# Mutations in a nanobody designed against a bacterial glyoxalase

The target was a bacterial glyoxalase.

Target sequence: MRIHHVQVACPRGGEDDARSFYAGGLQMTEVAKPAELAGRGGCWFRSHDADGSTTAEIHVGVEEAFAPARKAHPAFLLASVAELESVGGRLAAAGFEVDWRERHTFEGHERCHTFDAAGNRVELLASVPEDTLPDVVTHE

Starting nanobody, numbered sequentially along the chain: EVQLQASGGGLVQAGGSLRLSCAASRSLFDLRLFGWYRQAPGKQRELVASIVINDITDYPDSVKGRFAISRDNAENTVYLQMNSLKPEDTAVYYCNTLDKKKKLFWGQGTQVTVSS

Computed backbone of the complex, before any changes:
């Protein structure tokens, strides 16, 4: 099985701020909600690979008395460490918080954490290629 | 508030070039990120170029090497130079920006049609 989407929430009226993060900062594509759900507020976003296949989907729902979870978060797998650095750098230059303190704490990966406008934690990560691991140390 | 005016679309022969303009109502120094997007009939809107305030650019593989985004701070305008155009580049093109308060603004679209 694969994750089809992850739902996160925003406060009432928070949809435009969600667009700023997911469509603006992450450059995901906003997609139309089904007509029967459109009256509930919220907004949906997709990312695609080079072939046009959906690679990730976020549903932002409106939640009364919203408070973001401290630990629960979606994680986006990026194609490379270079892409991770590019996306993280773009988010930071656009004025979003990007936290690299956990960059090396998940074996086999590099990662950063960022936060959407409602305070939802979002993780961005990439696999570290096996051939970039250090070989036998040479003598100094 | 930021208003964006996209222009420069039109009909062009395959292999031709066009330059799109996105004129901003504010100084580009107040704007953090610009994106050019396109949407063909029946398809999802897709990113084709972005530029951040520190001038780092990004492109999808489908247009890399053919499209170039640039800024003109004196004219408050962001450009998309499109070279070696193909029929599959036919779409409505949109620009957007994030301001320094992380507010997202969209321009109206400009039609690009590439004839075979």
């Amino acid at each position: 099985m694969r994750i089809h989407h992850v739902q996160v929430a925003c406060p009432r009226g928070g949809e435009d701020d969600a667009r700023s993060f997911y469509a603006g900062g992450l450059q995901m594509t906003e997609v139309a909600k089904p007509a029967e759900l459109a009256g509930r507020g919220g907004c949906w976003f997709r990312s695609h690979d080079a072939d046009g296949s959906t690679t990730a989907e976020i549903h932002v729902g409106v939640e009364e008395a919203f408070a973001p979870a401290r630990k629960a978060h979606p994680a986006f797998l990026l194609a490379s460490v270079a892409e991770l650095e590019s996306v993280g750098g773009r988010l930071a230059a656009a004025g979003f918080e990007v936290d690299w303190r956990e960059r090396h704490t998940f074996e086999g990966h590099e990662r950063c954490h960022t936060f959407d406008a409602a305070g939802n934690r979002v993780e961005l990560l990439a696999s570290v290629p096996e051939d970039t691991l250090p070989d036998v140390v040479t003598h100094e | 508030e930021v208003q964006l005016q996209a222009s420069g679309g039109g009909l062009v022969q395959a292999g031709g070039s066009l330059r799109l303009s996105c004129a901003a109502s504010r100084s580009l120094f107040d704007l953090r990120l610009f994106g050019w997007y396109r949407q063909a009939p029946g398809k999802q809107r897709e990113l084709v170029a972005s530029i951040v305030i520190n001038d780092i650019t990004d492109y999808p593989d489908s247009v890399k090497g053919r499209f170039a985004i640039s800024r003109d701070n004196a004219e408050n305008t962001v450009y998309l130079q499109m070279n070696s155009l193909k029929p599959e580049d036919t779409a409505v093109y949109y620009c957007n920006t994030l301001d320094k308060k992380k507010k997202l603004f969209w321009g109206q679209g400009t039609q690009v049609t590439v004839s075979s």

All structures and binding effects were computed rather than measured, and could be mistaken.

## 1. Val52Ile and Asp58Glu

Two mutations were made in the nanobody's CDR2, where Val52 rested against target Arg90 and Ala93, and Asp58 formed a salt bridge with Arg90. Compared with the starting design, predicted binding was far worse, and both were discarded. The complex could not be modelled reliably. Each mutation added only one carbon, which might crowd a closely fitted site, but this variant could not separate their effects.

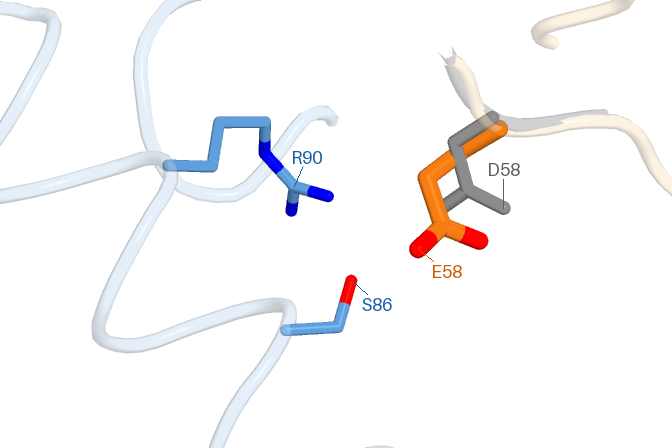
Asp58Glu laid onto the earlier design's pose, with the old side chain in gray, the new one in orange, and target Ser86 and Arg90 in blue. These views use one predicted model apiece and draw its polar contacts as dashes; the description keeps to bonds found in a majority of the models.

## 2. Leu104Asp

Leu104, in CDR3, lay against Arg19, Ser20 and Gly24 of a target helix, and its backbone hydrogen-bonded to Ser20. Leu104Asp, applied to the starting design, yielded a far looser predicted binder and was dropped. No dependable binding position emerged. A short, charged side chain probably could not replace leucine's nonpolar cover of the helix, even with Arg19 nearby.

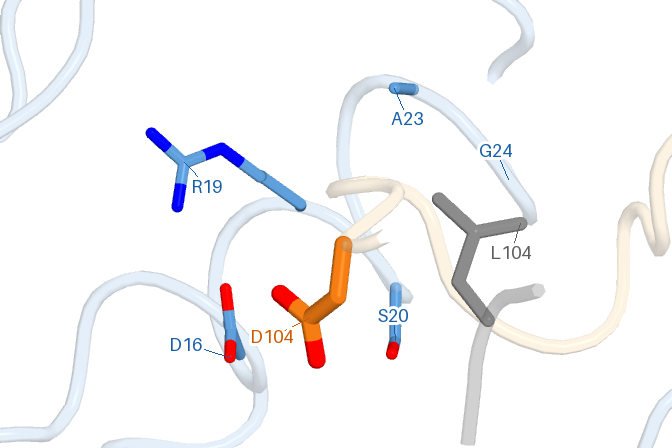
Leu104Asp superimposed on the earlier pose, near target Arg19, Ser20 and Gly24.

## 3. Lys101Asp

Lys101, also in CDR3, had no persistent contact with the target. With the starting design as the baseline, Lys101Asp raised predicted affinity, and this variant became the current lead. Asp101 made no lasting contact either, and a hydrogen bond from nanobody Tyr37 to the backbone of target Ala23 disappeared. The contacts did not explain the gain, although easing repulsion within a lysine-rich loop might have contributed.

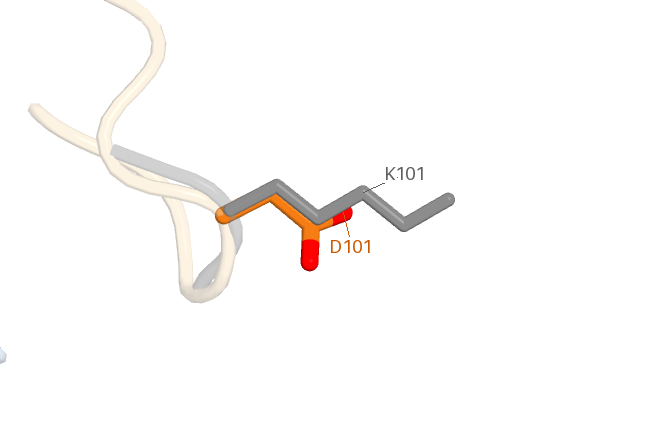
Lys101Asp, with no target residue close enough to be drawn.

## 4. Ser50His

In the current lead, Ser50 of CDR2 only grazed target Gln27 and Arg90. The effect of Ser50His on predicted binding was to reduce it sharply, so serine stayed. The variant could not be placed on the target with confidence. Histidine's ring may have needed more room than was available, suggesting that a residue with little contact can still matter by being small.

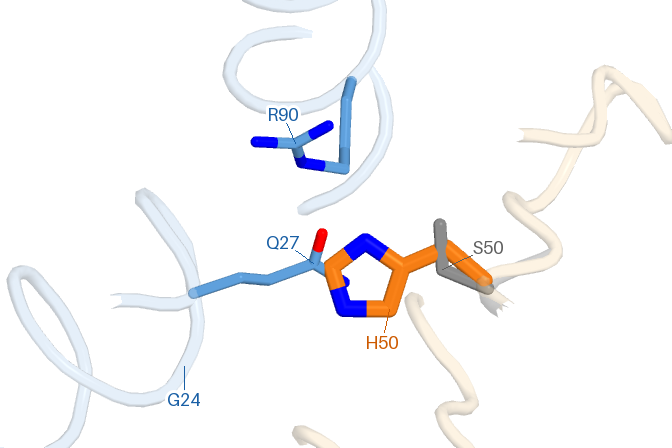
Ser50His overlaid on the earlier pose, beside target Gly24, Gln27 and Arg90.

## 5. Val52Tyr

Here nanobody Val52, which sat against the target helix at Arg90 and Ala93, was mutated alone. Val52Tyr was predicted to bind far worse than the current lead and was rejected. Its binding geometry remained uncertain. Both variants that enlarged this residue had fared badly, consistent with a space suited to valine, though only tyrosine was tested in isolation.

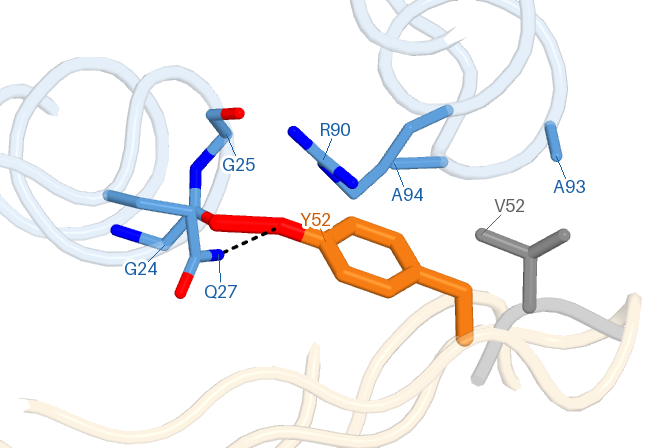
Val52Tyr among target residues including Gln27, Arg90, Ala93 and Ala94.

## 6. Lys102Ile

Lys102 of CDR3 hydrogen-bonded through its backbone to target Ser20 and leaned on the target loop at Gly95 and Phe96. Introducing Lys102Ile yielded a looser predicted binder than the current lead, so lysine was retained. Ile102 preserved all these interactions, leaving the decline unexplained by contacts. Lysine's flexible chain, with a charged tip that can remain in water, may have suited the site better than a branched hydrocarbon.

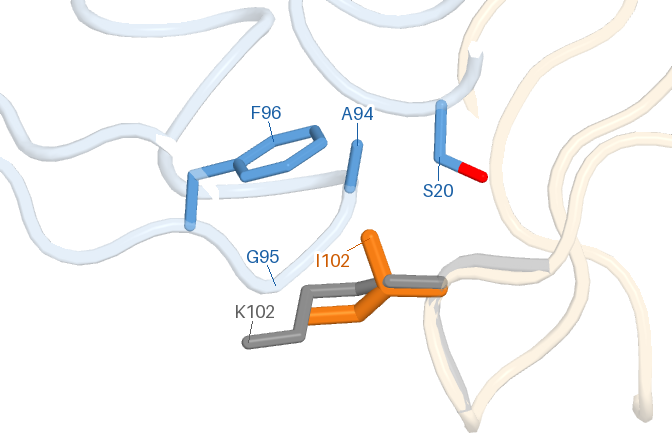
Lys102Ile beside target Ser20, Ala94, Gly95 and Phe96.

## 7. Leu104His

Nanobody Leu104, which covered target Arg19, Ser20 and Gly24, was next exchanged for histidine. Against the current lead, Leu104His greatly lowered predicted affinity and was set aside. No credible arrangement of the complex was obtained. Histidine and aspartate differ in size and charge, but both are more polar than leucine, so their shared result suggested a need for nonpolar packing here.

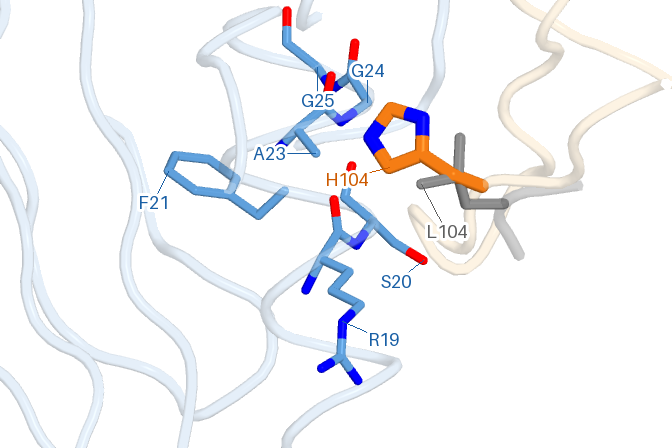
Leu104His placed on the earlier pose, with target residues including Arg19, Ser20, Ala23 and Gly24.

## 8. Asp58Leu

Asp58 of CDR2 formed a salt bridge with target Arg90. What Asp58Leu did to predicted binding was weaken it severely, and the current lead stood. The model settled on no reliable complex. Leucine resembles aspartate in branching but can neither pair with a charge nor accept side-chain hydrogen bonds, so losing the partner for Arg90 was the likely cause.

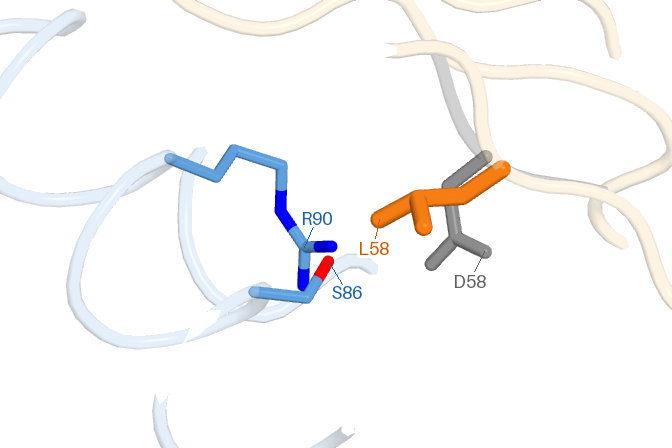
Asp58Leu laid onto the earlier pose, next to target Ser86 and Arg90.

## 9. Lys103Glu

In the current lead, Lys103 of CDR3 made a salt bridge with target Asp17. Lys103Glu came out far worse in predicted binding and was not kept. Its position on the target was unresolved. The reversal presumably turned attraction into repulsion near target Asp16 and Asp17. A similar charge change had helped at nanobody position 101, but that lysine had no partner to lose.

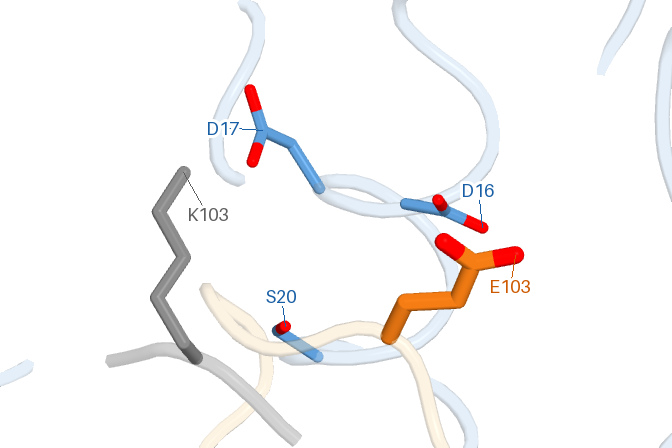
Lys103Glu superimposed on the earlier pose, near target Asp16, Asp17 and Ser20.

## 10. Phe29Ser

Phe29, in CDR1, did not consistently touch the target. Applied to the current lead, Phe29Ser yielded a tighter predicted binder and was carried forward alongside Lys101Asp. Ser29 also stayed clear of the target, so the contacts offered no explanation. Removing the large ring might have changed how CDR1 lay, but this remained conjecture.

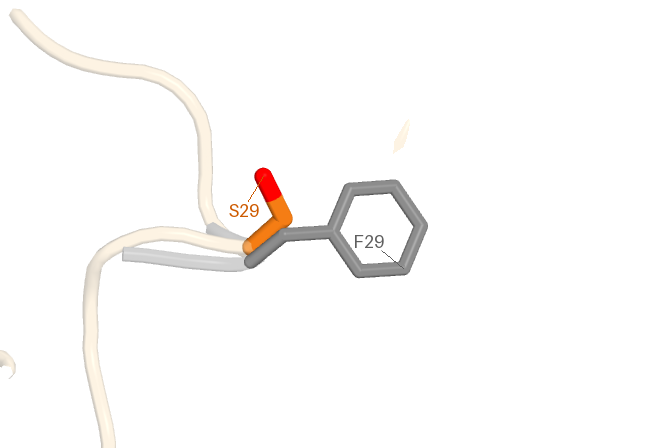
Phe29Ser, with no target residue within drawing range.

## 11. Leu33Asp and Lys103Arg

Leu33 of CDR1 nestled against target Arg90 and Ala94, while Lys103 of CDR3 paired with target Asp17. With the current lead as the baseline, Leu33Asp and Lys103Arg together lowered predicted affinity steeply, and neither was adopted. No trustworthy binding mode was found. Aspartate probably suited leucine's nonpolar contacts poorly despite the nearby Arg90, but the simultaneous change at position 103 prevented firm attribution.

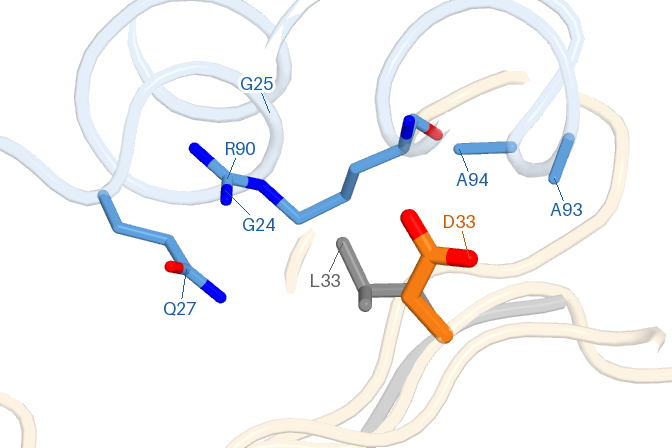
Leu33Asp overlaid on the earlier pose, among target residues including Gly25, Arg90 and Ala94.

## 12. Leu33Met

Nanobody Leu33, in contact with target Arg90 and Ala94, was then changed alone. The effect of Leu33Met was a large reduction in predicted binding, leaving the current lead in place. Met33 merely brushed target Ser20, Gly24, Gly25 and Ala94, and nanobody Tyr37 lost its packing against target Gln27. Since methionine is also nonpolar, the site appeared to need leucine's branched shape as well as its hydrophobicity.

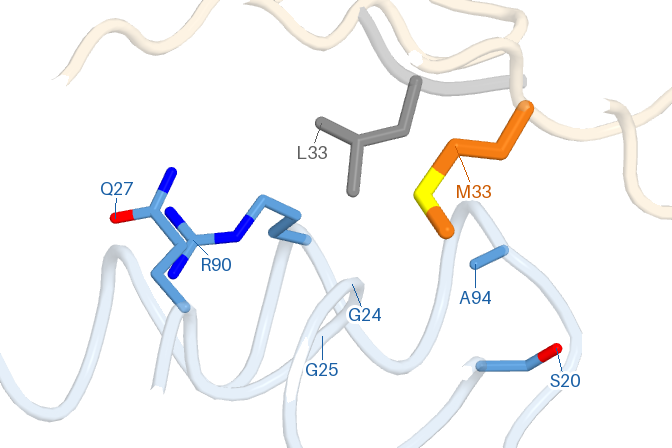
Leu33Met with target residues including Ser20, Gly24, Gly25, Arg90 and Ala94.

## 13. Lys102Ile and Lys103Arg

These mutations altered neighbours in CDR3: Lys102 contacted target Ser20, Gly95 and Phe96, and Lys103 bridged to target Asp17. The pair was predicted to bind far worse than the current lead and was discarded.

The nanobody adopted a different orientation. Ile102 lost the backbone hydrogen bond and lay against target Ser20, Gly24, Gly25, Arg90, Ala94 and Phe96, while Arg103 found no stable partner. Keeping a positive charge thus did not guarantee the salt bridge. Lys102Ile alone had cost less in an earlier lead, which cast suspicion on arginine, but Lys103Arg was never tested singly.

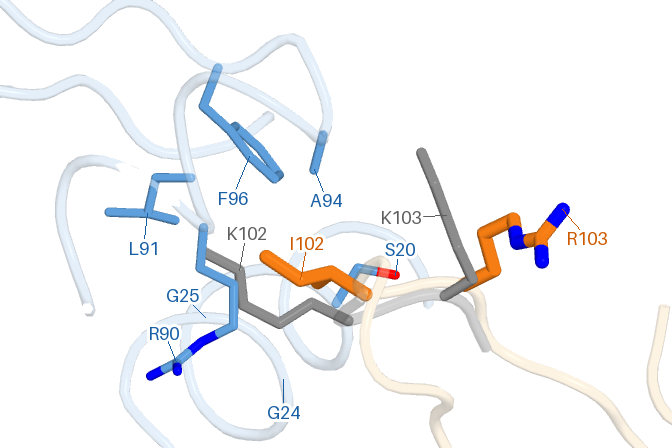
Lys102Ile and Lys103Arg, with the old binder laid onto the new pose, near target residues including Ser20, Arg90 and Phe96.

## 14. Ile56Val and Asp58Glu

In CDR2, Ile56 had no regular target contact, whereas Asp58 hydrogen-bonded to target Ser86 and formed the salt bridge with Arg90. Ile56Val and Asp58Glu, applied together, yielded a tighter predicted binder, which became the current lead.

Val56 likewise made no lasting contact. Glu58 gave up the Ser86 bond but kept the salt bridge and also packed against Arg90, while nanobody Ser50 regained a hydrogen bond to target Gln27. Glutamate's extra reach may have helped, though neither mutation could be credited alone. Its tolerance here pointed toward Val52Ile as the problem in the first variant, with the caveat that the surrounding sequence had changed.

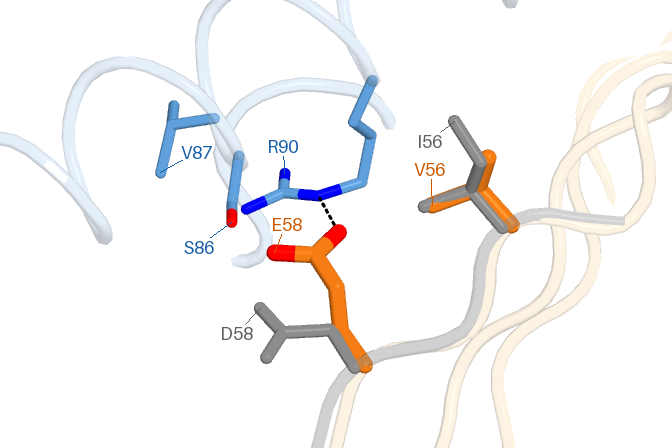
Asp58Glu and Ile56Val, with target Ser86, Val87 and Arg90.

## 15. Leu98Asp

Leu98 of CDR3 sat against target Ser20, Gly24 and Phe96. Relative to the current lead, Leu98Asp drastically lowered predicted affinity and was rejected. The variant had no well-defined place on the target. Burying a carboxylate against a glycine and an aromatic ring would probably strip it of water without supplying a compensating charge.

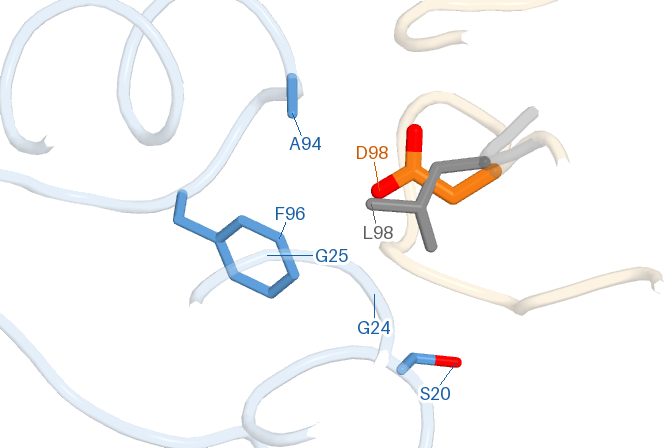
Leu98Asp placed on the earlier pose, near target residues including Ser20, Gly24 and Phe96.

## 16. Glu58Leu and Leu98Lys

Nanobody Glu58 lay along target Arg90 and paired with its charge, while Leu98 contacted target Ser20, Gly24 and Phe96. What Glu58Leu and Leu98Lys did to predicted binding was reduce it greatly, and the current lead was unchanged. The complex was too uncertain to read contacts from. Either mutation could have been responsible, since leucine at position 58 and a charge at position 98 had each been unfavourable before.

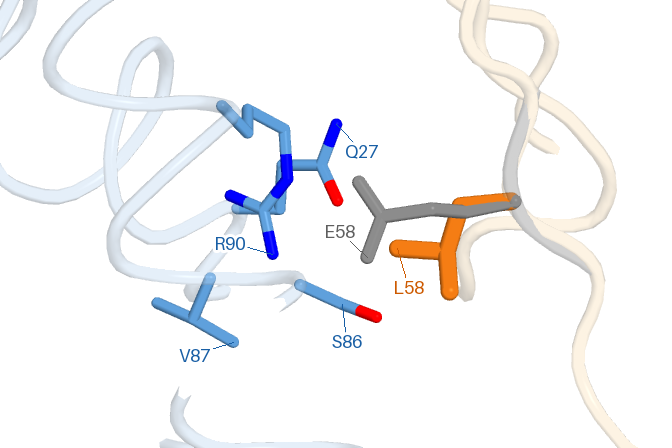
Glu58Leu laid onto the earlier pose, beside target Gln27, Ser86, Val87 and Arg90.

## The best design and what the target favours

The best design came from variant 14 and carried Phe29Ser, Ile56Val, Asp58Glu and Lys101Asp. It was predicted to bind far better than the starting nanobody, with a confidently modelled interface.

Final sequence: EVQLQASGGGLVQAGGSLRLSCAASRSLSDLRLFGWYRQAPGKQRELVASIVINDVTEYPDSVKGRFAISRDNAENTVYLQMNSLKPEDTAVYYCNTLDKDKKLFWGQGTQVTVSS

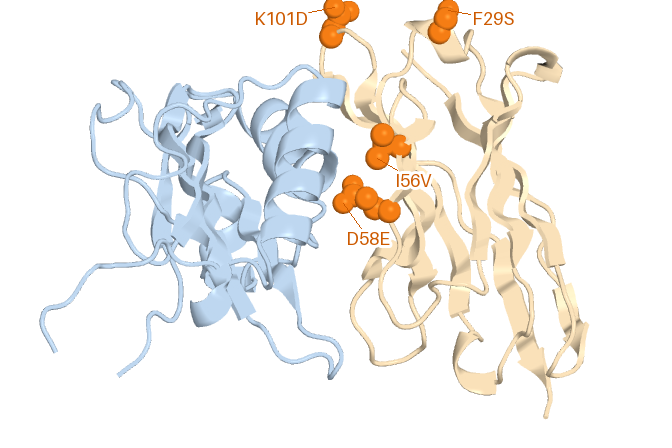
The whole final complex, with the target in pale blue, the nanobody in pale orange, and side chains that differ from the start as orange spheres.

The predictions favoured compact, nonpolar side chains against two target helices and an adjoining loop. Nanobody Leu33 and Val52 covered the helix bearing Arg90, Ala93 and Ala94, while Leu98 and Leu104 covered the helix around Ser20 and Gly24, with Leu98 also reaching Phe96. Around these, the models preferred an acidic residue at nanobody position 58 for target Arg90, lysine at 103 for target Asp17, lysine at 102 beside Gly95 and Phe96, and a small serine at 50 for Gln27. Nanobody Arg32, Gln44, Arg45 and Leu47 contacted target Ala93 and Ala94, His48, Thr29 and Gln27, respectively, but were never varied.

Each predicted gain included a mutation at a position without persistent target contact, so such positions appeared the most promising to explore. The predictions argued against polar or charged replacements for the interface leucines, methionine at position 33, bulkier residues at 50 or 52, isoleucine at 102, and the loss of either salt bridge.